# A nanobody against a bacterial EthD domain protein

The target, a bacterial EthD domain-containing protein: MAKSLLIALTSPASANSVEDFTTWYEETHIPEIRAVIPSVTEVSRYVLASVGNAGNDLPRFLAVYEIDDADPTAAEAALGAAMGAGQLTMTAALDGTVNPPVLQFFRGI

The starting binder, a 122-residue nanobody: QVQLQESGGGLVQAGGSLRLSCAASGRSISSFAAGWFRQAPGKEREFVAAVIGNGGFTYNADSVKGRFTISRDNAKNTVSLQMNSLKPEDTAVYYCAAFIKDRDTRKWRNYWGQGTQVTVSS

Co-folded model of the target and the binder:
Amino acid sequence: MAKSLLIALTSPASANSVEDFTTWYEETHIPEIRAVIPSVTEVSRYVLASVGNAGNDLPRFLAVYEIDDADPTAAEAALGAAMGAGQLTMTAALDGTVNPPVLQFFRGI
Amino acid sequence: QVQLQESGGGLVQAGGSLRLSCAASGRSISSFAAGWFRQAPGKEREFVAAVIGNGGFTYNADSVKGRFTISRDNAKNTVSLQMNSLKPEDTAVYYCAAFIKDRDTRKWRNYWGQGTQVTVSS
């Protein structure tokens, strides 16, 4: 069991951006988050499951970062500092306005 | 699966330099993030440096910024750490690390070398 988690909900900028978004996320973003938060030990990705036959919603992606520290305060500060200093590579394929990223830290119970 | 083997550790006087090397096998070094961590006696393992992506973006811990340079050689399938202006505080076992999406579980996880000792005297 992980001691704490970072949860990241994100969306691509459009349906046409999904491939670029995924490439950036997996090859650049996840490694950069791990470099900024060295206590990250594992990461898993999920896509929001469709309900019934709705089928028309743009994808929403979840990344779960497992953190080997029971108190995520230092990790949260490090991520905030890196974001504020422009140390994370961004992409036009990430939606920052309509469905902006949601980032949350959780302690294990 | 990837296997990592460090080399280049040793004894050096303060102010000196060492170059660590990490050979990867099983996967191309260009397909994952690679880096260095270190662990001093009685301390937790701490981040030193990483190189990420095909463009070779690098990250360094504040304690080594300006003194250590990480680089990657895709042709040799290696990552290296040039350590200059060494201090006694840099004494530690240095571990090569890879952060890779596992094909079977689809989770990113750490893979570690066995470590190489760096000792910086007086």

Residues are numbered sequentially along each chain, not by an antibody scheme. The site centers on a helical stretch of the target, from Glu26 to Val36, that mixes charged and nonpolar side chains. Beside it lie a strand carrying Glu42 and Val43, and loops carrying Pro38, Gln87 and Thr89. The nanobody meets this surface with its three binding loops (CDR1, CDR2 and CDR3) and with framework residues Phe37 and Phe47.

All structures and binding effects here come from computation, not experiment. Each variant is built on the running best and compared with it, and the mutations always belong to the binder.

## Asn54→Arg

Asn54, in CDR2, has no steady contact with the target. With arginine here, the variant ranks higher and becomes the running best. Arg54 only grazes target Thr23 and Glu27, so the contacts explain little, though a positive charge near this acidic helix may help.

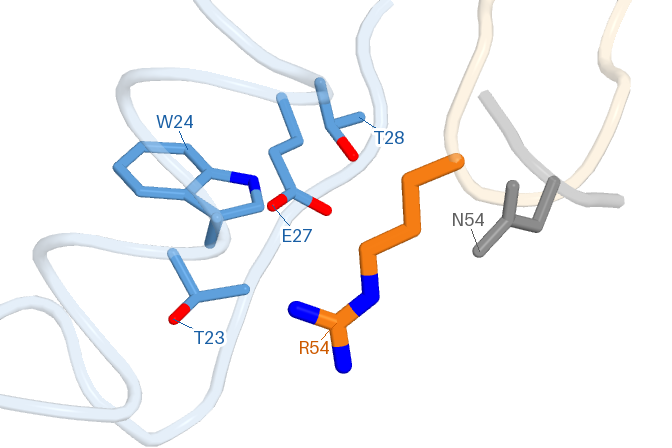
Asn54→Arg beside target Thr23, Trp24, Glu27 and Thr28, with the old side chain gray, the new one orange and the target's residues blue. Dashes in these pictures mark polar contacts in a single prediction; the discussion ignores those that don't recur across predictions.

## Phe57→Asn

Phe57, also in CDR2, brushes target Glu32 and Thr89. Changing it to asparagine raises computed binding, and the mutation is carried forward. Asn57 hydrogen-bonds to both residues. An amide probably suits these polar neighbors better than a ring that barely packs.

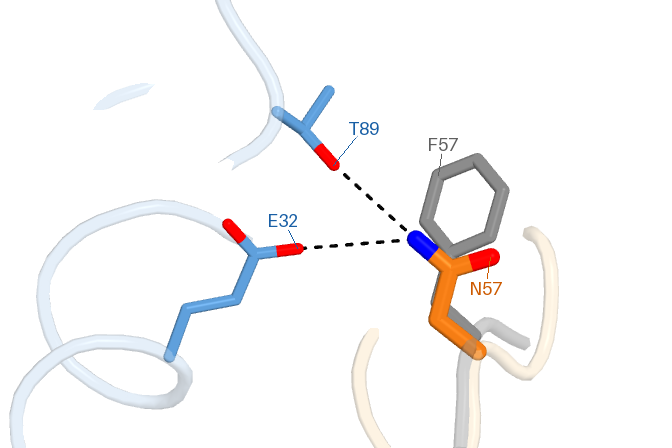
Phe57→Asn with target Glu32 and Thr89.

## Trp108→Tyr

Trp108, in CDR3, packs against target Glu26, Ile30, Val43 and Arg45, and its backbone hydrogen-bonds to that of Val43. The tyrosine variant is predicted to bind more weakly, so tryptophan stays. Tyr108 loses Arg45, keeps the other contacts and adds a hydrogen bond to the Glu26 backbone, while binder Lys107 gains a salt bridge to target Glu66. Holding a hydroxyl against this partly nonpolar patch may cost more than the new bonds return.

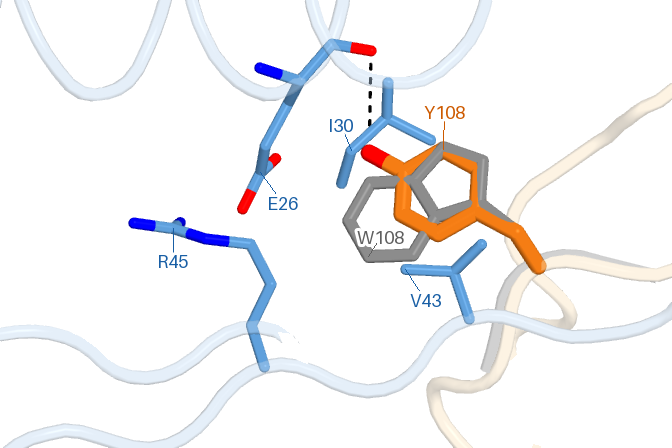
Trp108→Tyr with target Glu26, Ile30, Val43 and Arg45.

## Gly53→Asp

Gly53, in CDR2, lies just within reach of target Glu27. Aspartate is predicted to be harmless but no help, and is not kept. Its contact with Glu27 is equally faint, perhaps too faint for the like charges to matter.

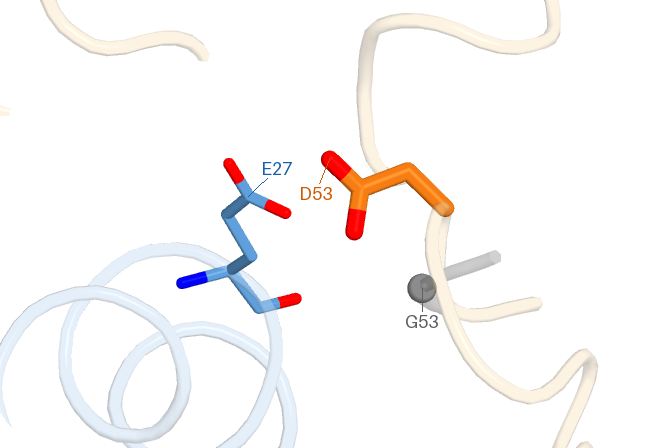
Gly53→Asp near target Glu27.

## Arg109→Lys

Arg109, in CDR3, forms a salt bridge with target Glu42. With lysine, the rank is about the same and the running best stands. Lys109 rests against Glu42 without the bridge, which suggests that this ion pair contributes little.

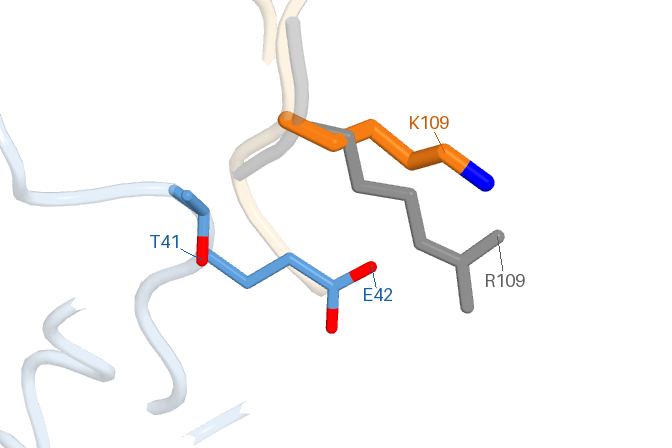
Arg109→Lys with target Thr41 and Glu42.

## Arg109→Val

Valine removes the charge with which Arg109 pairs with target Glu42. Computed binding is essentially unchanged, and arginine remains. Val109 also packs on Glu42, so the position seems to need neither length nor charge. Binder Lys107, which bridges to the same glutamate in the starting design, may suffice.

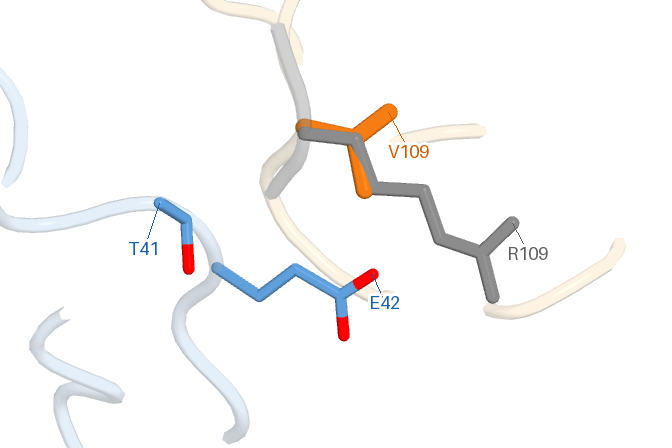
Arg109→Val with target Thr41 and Glu42.

## Asn110→Phe

Asn110, in CDR3, hydrogen-bonds to target Arg34. The phenylalanine variant ranks far lower and is discarded. Phe110 packs on Arg34 but cannot form that bond. Binder Phe37 loses its own contact with Arg34, Phe47 loses target Pro38, and Asn57 loses its bond to target Glu32. Despite new polar contacts from binder Lys107 and Trp108, the ring appears to push the framework off the target.

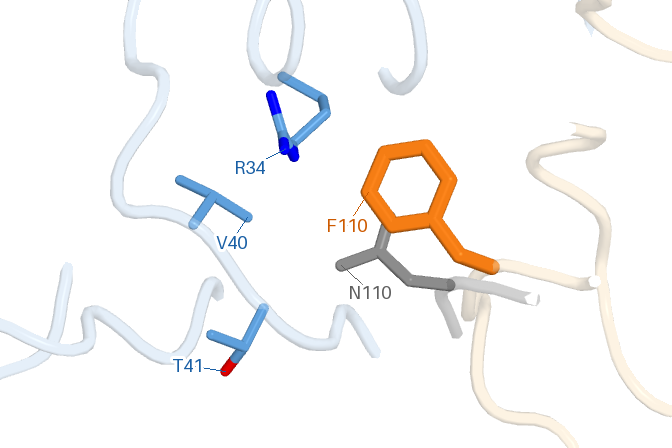
Asn110→Phe with target Arg34, Val40 and Thr41.

## Ile52→Lys + Trp108→Ala

Ile52, in CDR2, packs on target Pro31 and Glu32, while Trp108 covers the patch around target Ile30 and Val43. Replacing both sends computed binding sharply down, and the pair is dropped. No reliable binding pose emerges. Losing nonpolar packing in two loops is a plausible cause, but their shares cannot be separated.

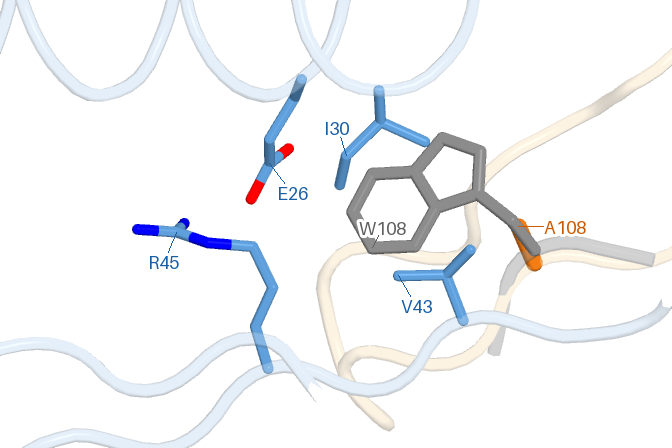
Trp108→Ala, with the variant laid onto the earlier design's pose, beside target Glu26, Ile30, Val43 and Arg45.

## Tyr59→Asp + Arg106→Thr

Tyr59, in CDR2, packs on target Glu32 and Ala35 and hydrogen-bonds to Glu32 and the Gln87 backbone. Arg106, in CDR3, only skims target Val43. Together the mutations are predicted to be very harmful, and neither is kept. Thr106 still skims Val43, but Asp59 makes no lasting contact, and binder Ala33, Phe37 and Phe47 all lose packing. A short acid near Glu32 is the likelier culprit, though it is not tested alone.

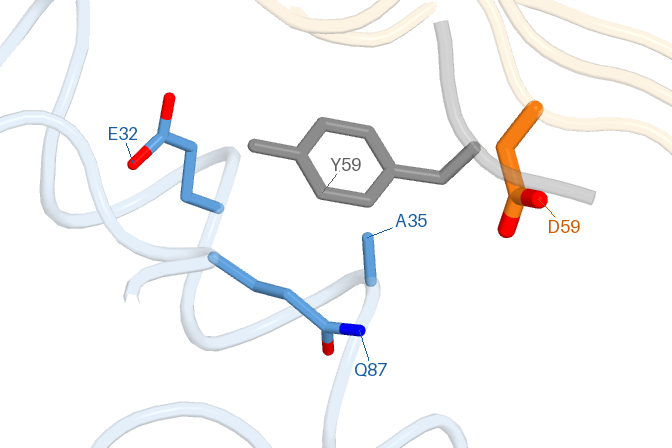
Tyr59→Asp with target Glu32, Ala35 and Gln87.

## Trp108→Phe + Arg109→Ser

These neighbors span the target's helix and strand, Trp108 reaching from Glu26 to Arg45 and Arg109 pairing with Glu42. The variant ranks lower, leaving the running best in place. Phe108 retains all of tryptophan's contacts except Arg45, and Ser109 touches Glu42 without a salt bridge. Either loss, or the two combined, could be responsible.

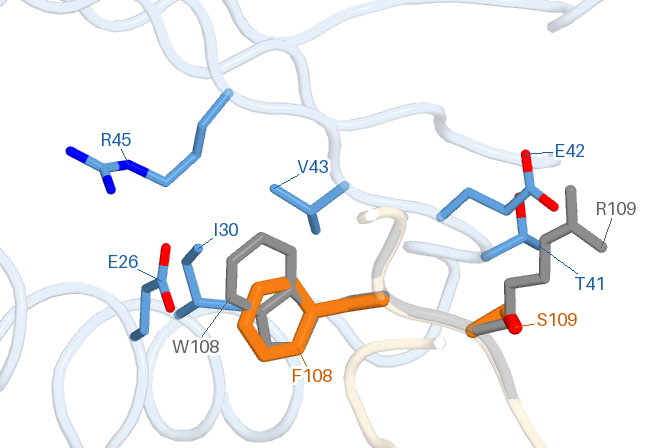
Trp108→Phe + Arg109→Ser with target Glu26, Ile30, Thr41, Glu42, Val43 and Arg45.

## Ile52→Phe + Phe99→Tyr

Ile52 sits against target Pro31 and Glu32, and Phe99, in CDR3, against target Arg34 and Val43. Predicted binding is much weaker with this pair, which is set aside. The complex cannot be modelled with confidence. Both mutations add bulk where the chains already meet, so crowding at either position is possible.

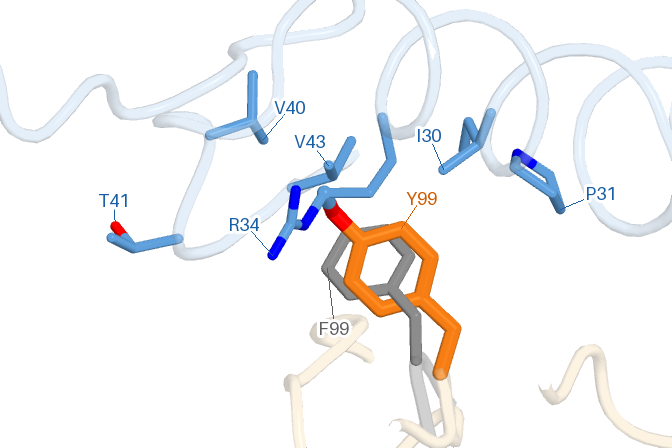
Phe99→Tyr with target Ile30, Pro31, Arg34, Val40, Thr41 and Val43.

## Asn110→Tyr

Tyrosine puts a ring with a hydroxyl where Asn110 bonds to target Arg34. Computed binding falls steeply, and asparagine stays. Tyr110 both packs on Arg34 and hydrogen-bonds to it, yet binder Phe37, Phe47 and Asn57 lose the same contacts as with phenylalanine. That shared pattern points to the ring's size as the problem.

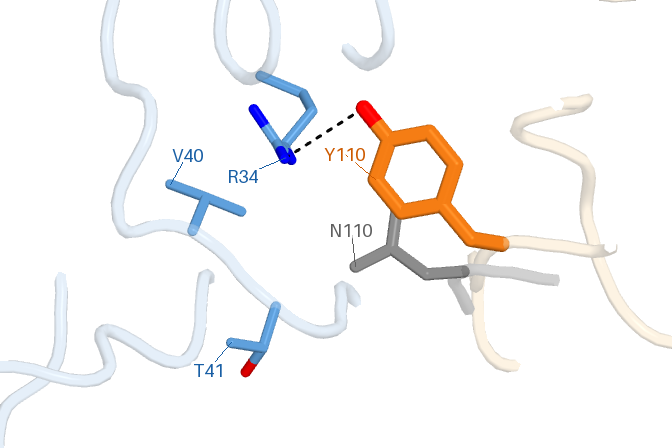
Asn110→Tyr with target Arg34, Val40 and Thr41.

## Phe99→Leu

Phe99 lies between Arg34 on the target's helix and Val43 on its strand. Leucine is predicted to be harmful and is not adopted. Leu99 touches Ile30 and Arg34 but no longer Val43, suggesting that it is too small to span the two surfaces.

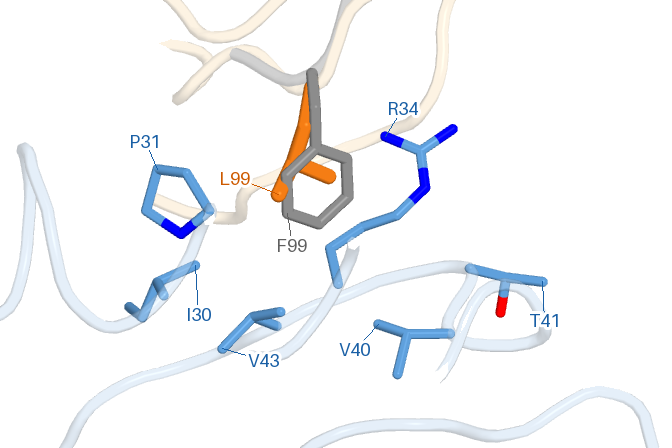
Phe99→Leu with target Ile30, Pro31, Arg34, Val40, Thr41 and Val43.

## Asn110→Thr

Here a small polar residue replaces Asn110, the partner of target Arg34. The variant ranks lower, though less drastically than the aromatic ones, and is not kept. Thr110 preserves the hydrogen bond, but contacts shift elsewhere: binder Phe47 and Phe99 gain packing, while Asn57 loses its bond to target Glu32 and Tyr59 leaves target Ala35. The side chain's shape seems to matter as well as its bond.

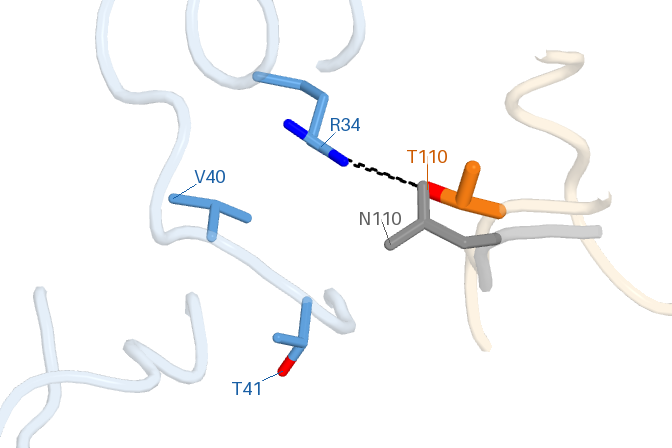
Asn110→Thr with target Arg34, Val40 and Thr41.

## Tyr59→Phe + Trp108→Leu

Tyr59 gives up the hydroxyl that can bond to target Glu32 and Gln87, and Trp108 gives up the rings lying on target Ile30 and Val43. The result ranks far lower and is discarded. No dependable pose is found, so there are no contacts to read. Leucine may cover too little of the patch, but this variant alone cannot assign the cause.

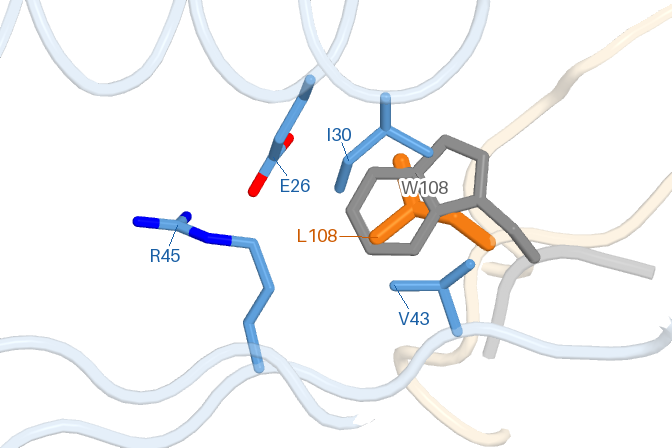
Trp108→Leu with target Glu26, Ile30, Val43 and Arg45.

## Tyr59→Met + Trp108→Tyr

A flexible chain replaces Tyr59 on target Glu32 and Ala35, and tyrosine again replaces Trp108 over target Ile30 and Val43. Computed binding goes down, so the running best is unchanged. Met59 holds only Ala35, and binder Asn57 loses its bonds to target Glu32 and Thr89. Tyr108 makes the same contacts as before. Since it also ranks lower on its own, methionine's effect is unclear.

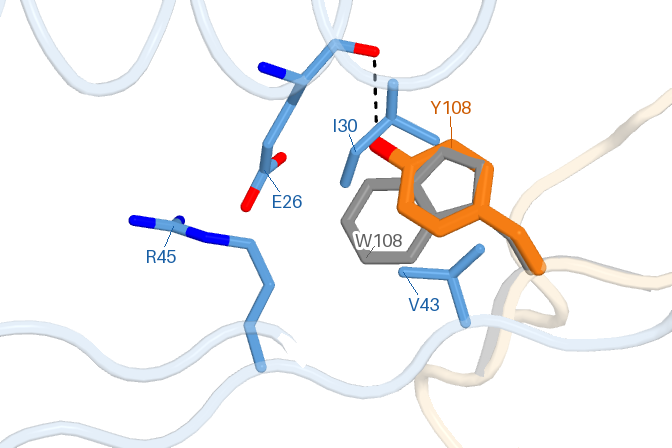
Trp108→Tyr with target Glu26, Ile30, Val43 and Arg45.

## Tyr59→Phe + Trp108→Phe

Phenylalanine replaces both Tyr59, with its packing and hydrogen bonds around target Glu32, and Trp108, on the target's Ile30 and Val43 patch. This variant is predicted to bind more tightly and becomes the running best.

Phe59 gives up the hydrogen bonds but packs on target Glu32, Ala35 and now Val36. Phe108 keeps target Glu26, Ile30 and Val43, including the backbone bond. Binder Phe47 gains target Ala35 and Lys107 gains a salt bridge to target Glu66, while Asn57 lets go of target Thr89. Better nonpolar packing may explain the gain, which belongs to the pair. The variant differs from Tyr59→Phe + Trp108→Leu only at position 108, so phenylalanine is strongly favored over leucine there.

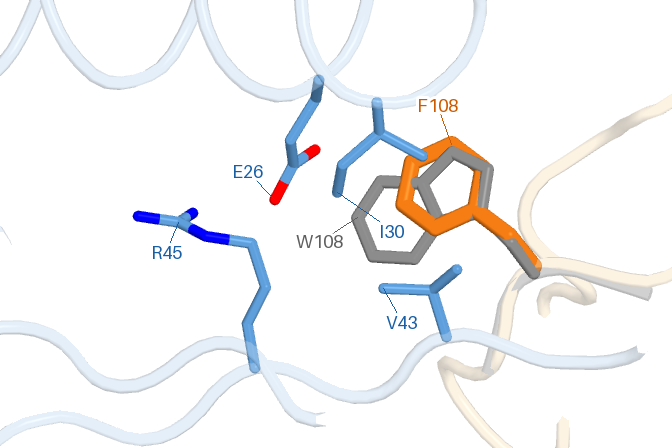
Trp108→Phe with target Glu26, Ile30, Val43 and Arg45.

## Asn57→Phe + Asn110→Asp

Asn57 now hydrogen-bonds to target Glu32 and the Gln87 backbone, and Asn110 to target Arg34. Mutating both is predicted to weaken binding greatly, and both asparagines stay. Asp110 forms a salt bridge with Arg34, but Phe57 has no stable contact and binder Phe47 loses target Pro38. Undoing the earlier gain at position 57 probably contributes, and aspartate's own effect remains unknown.

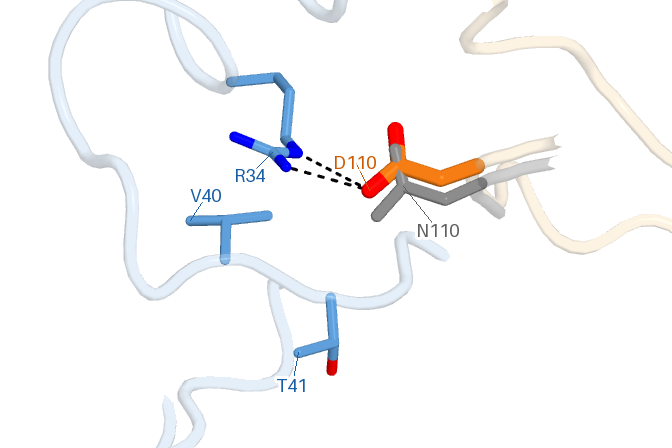
Asn110→Asp with target Arg34, Val40 and Thr41.

## Ile52→Lys

Ile52, which packs on target Pro31 and Glu32, now becomes lysine with no accompanying mutation. The variant ranks much lower and is dropped. Lys52 touches target Thr28 and forms a salt bridge with Glu32, but leaves Pro31. Binder Asn57 loses its bond to Glu32, Phe59 loses target Val36, and Phe47 loses target Pro38. The lysine seems to compete for the glutamate while giving up a close nonpolar fit.

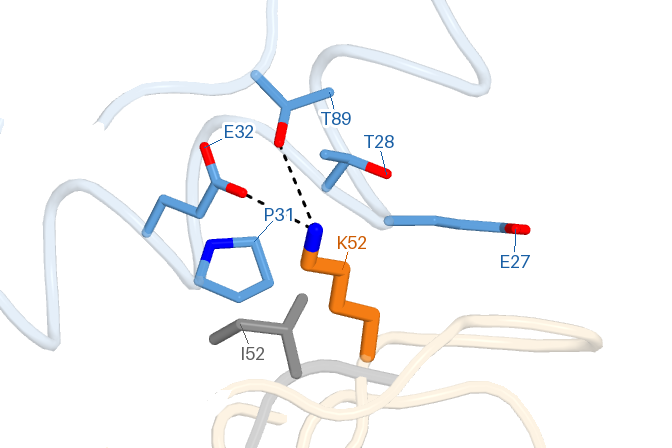
Ile52→Lys with target Glu27, Thr28, Pro31, Glu32 and Thr89.

## The final design

The best design overall carries Asn54→Arg + Phe57→Asn + Tyr59→Phe + Trp108→Phe. It ranks far higher than the start, and its interface is predicted with confidence.

Its sequence: QVQLQESGGGLVQAGGSLRLSCAASGRSISSFAAGWFRQAPGKEREFVAAVIGRGGNTFNADSVKGRFTISRDNAKNTVSLQMNSLKPEDTAVYYCAAFIKDRDTRKFRNYWGQGTQVTVSS

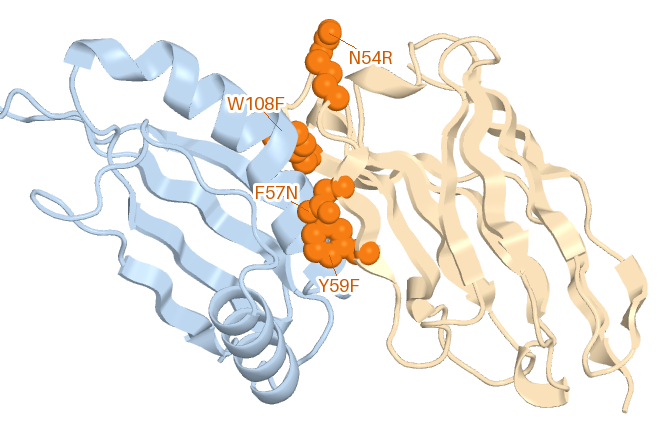
The whole final complex, with the target pale blue, the binder pale orange and the side chains that differ from the start as orange spheres.

## What this target wants from a binder

The predictions favor nonpolar packing along the target's helix and neighboring strand. Binder Ile52 covers target Pro31, Phe99 spans target Arg34 and Val43, and framework Phe37 and Phe47 rest on target Arg34, Ala35 and Pro38. Position 108 does best with tryptophan or phenylalanine over target Ile30 and Val43, alongside a backbone bond to Val43. Position 59 also suits a ring, with phenylalanine favored there when paired with Phe108.

Among polar residues, the predictions favor asparagine at binder position 57 for target Glu32 and at 110 for target Arg34. Arginine is favored at 54, for less obvious reasons. Binder Lys101 and Lys107 pair with target glutamates but are never varied, while positions 53 and 109 tolerate the single mutations tried.

The predictions argue against rings or threonine at binder position 110, lysine at 52, leucine at 99 or 108, and tyrosine at 108. On this surface, a new salt bridge or hydrogen bond is not expected to pay when it disturbs the surrounding packing.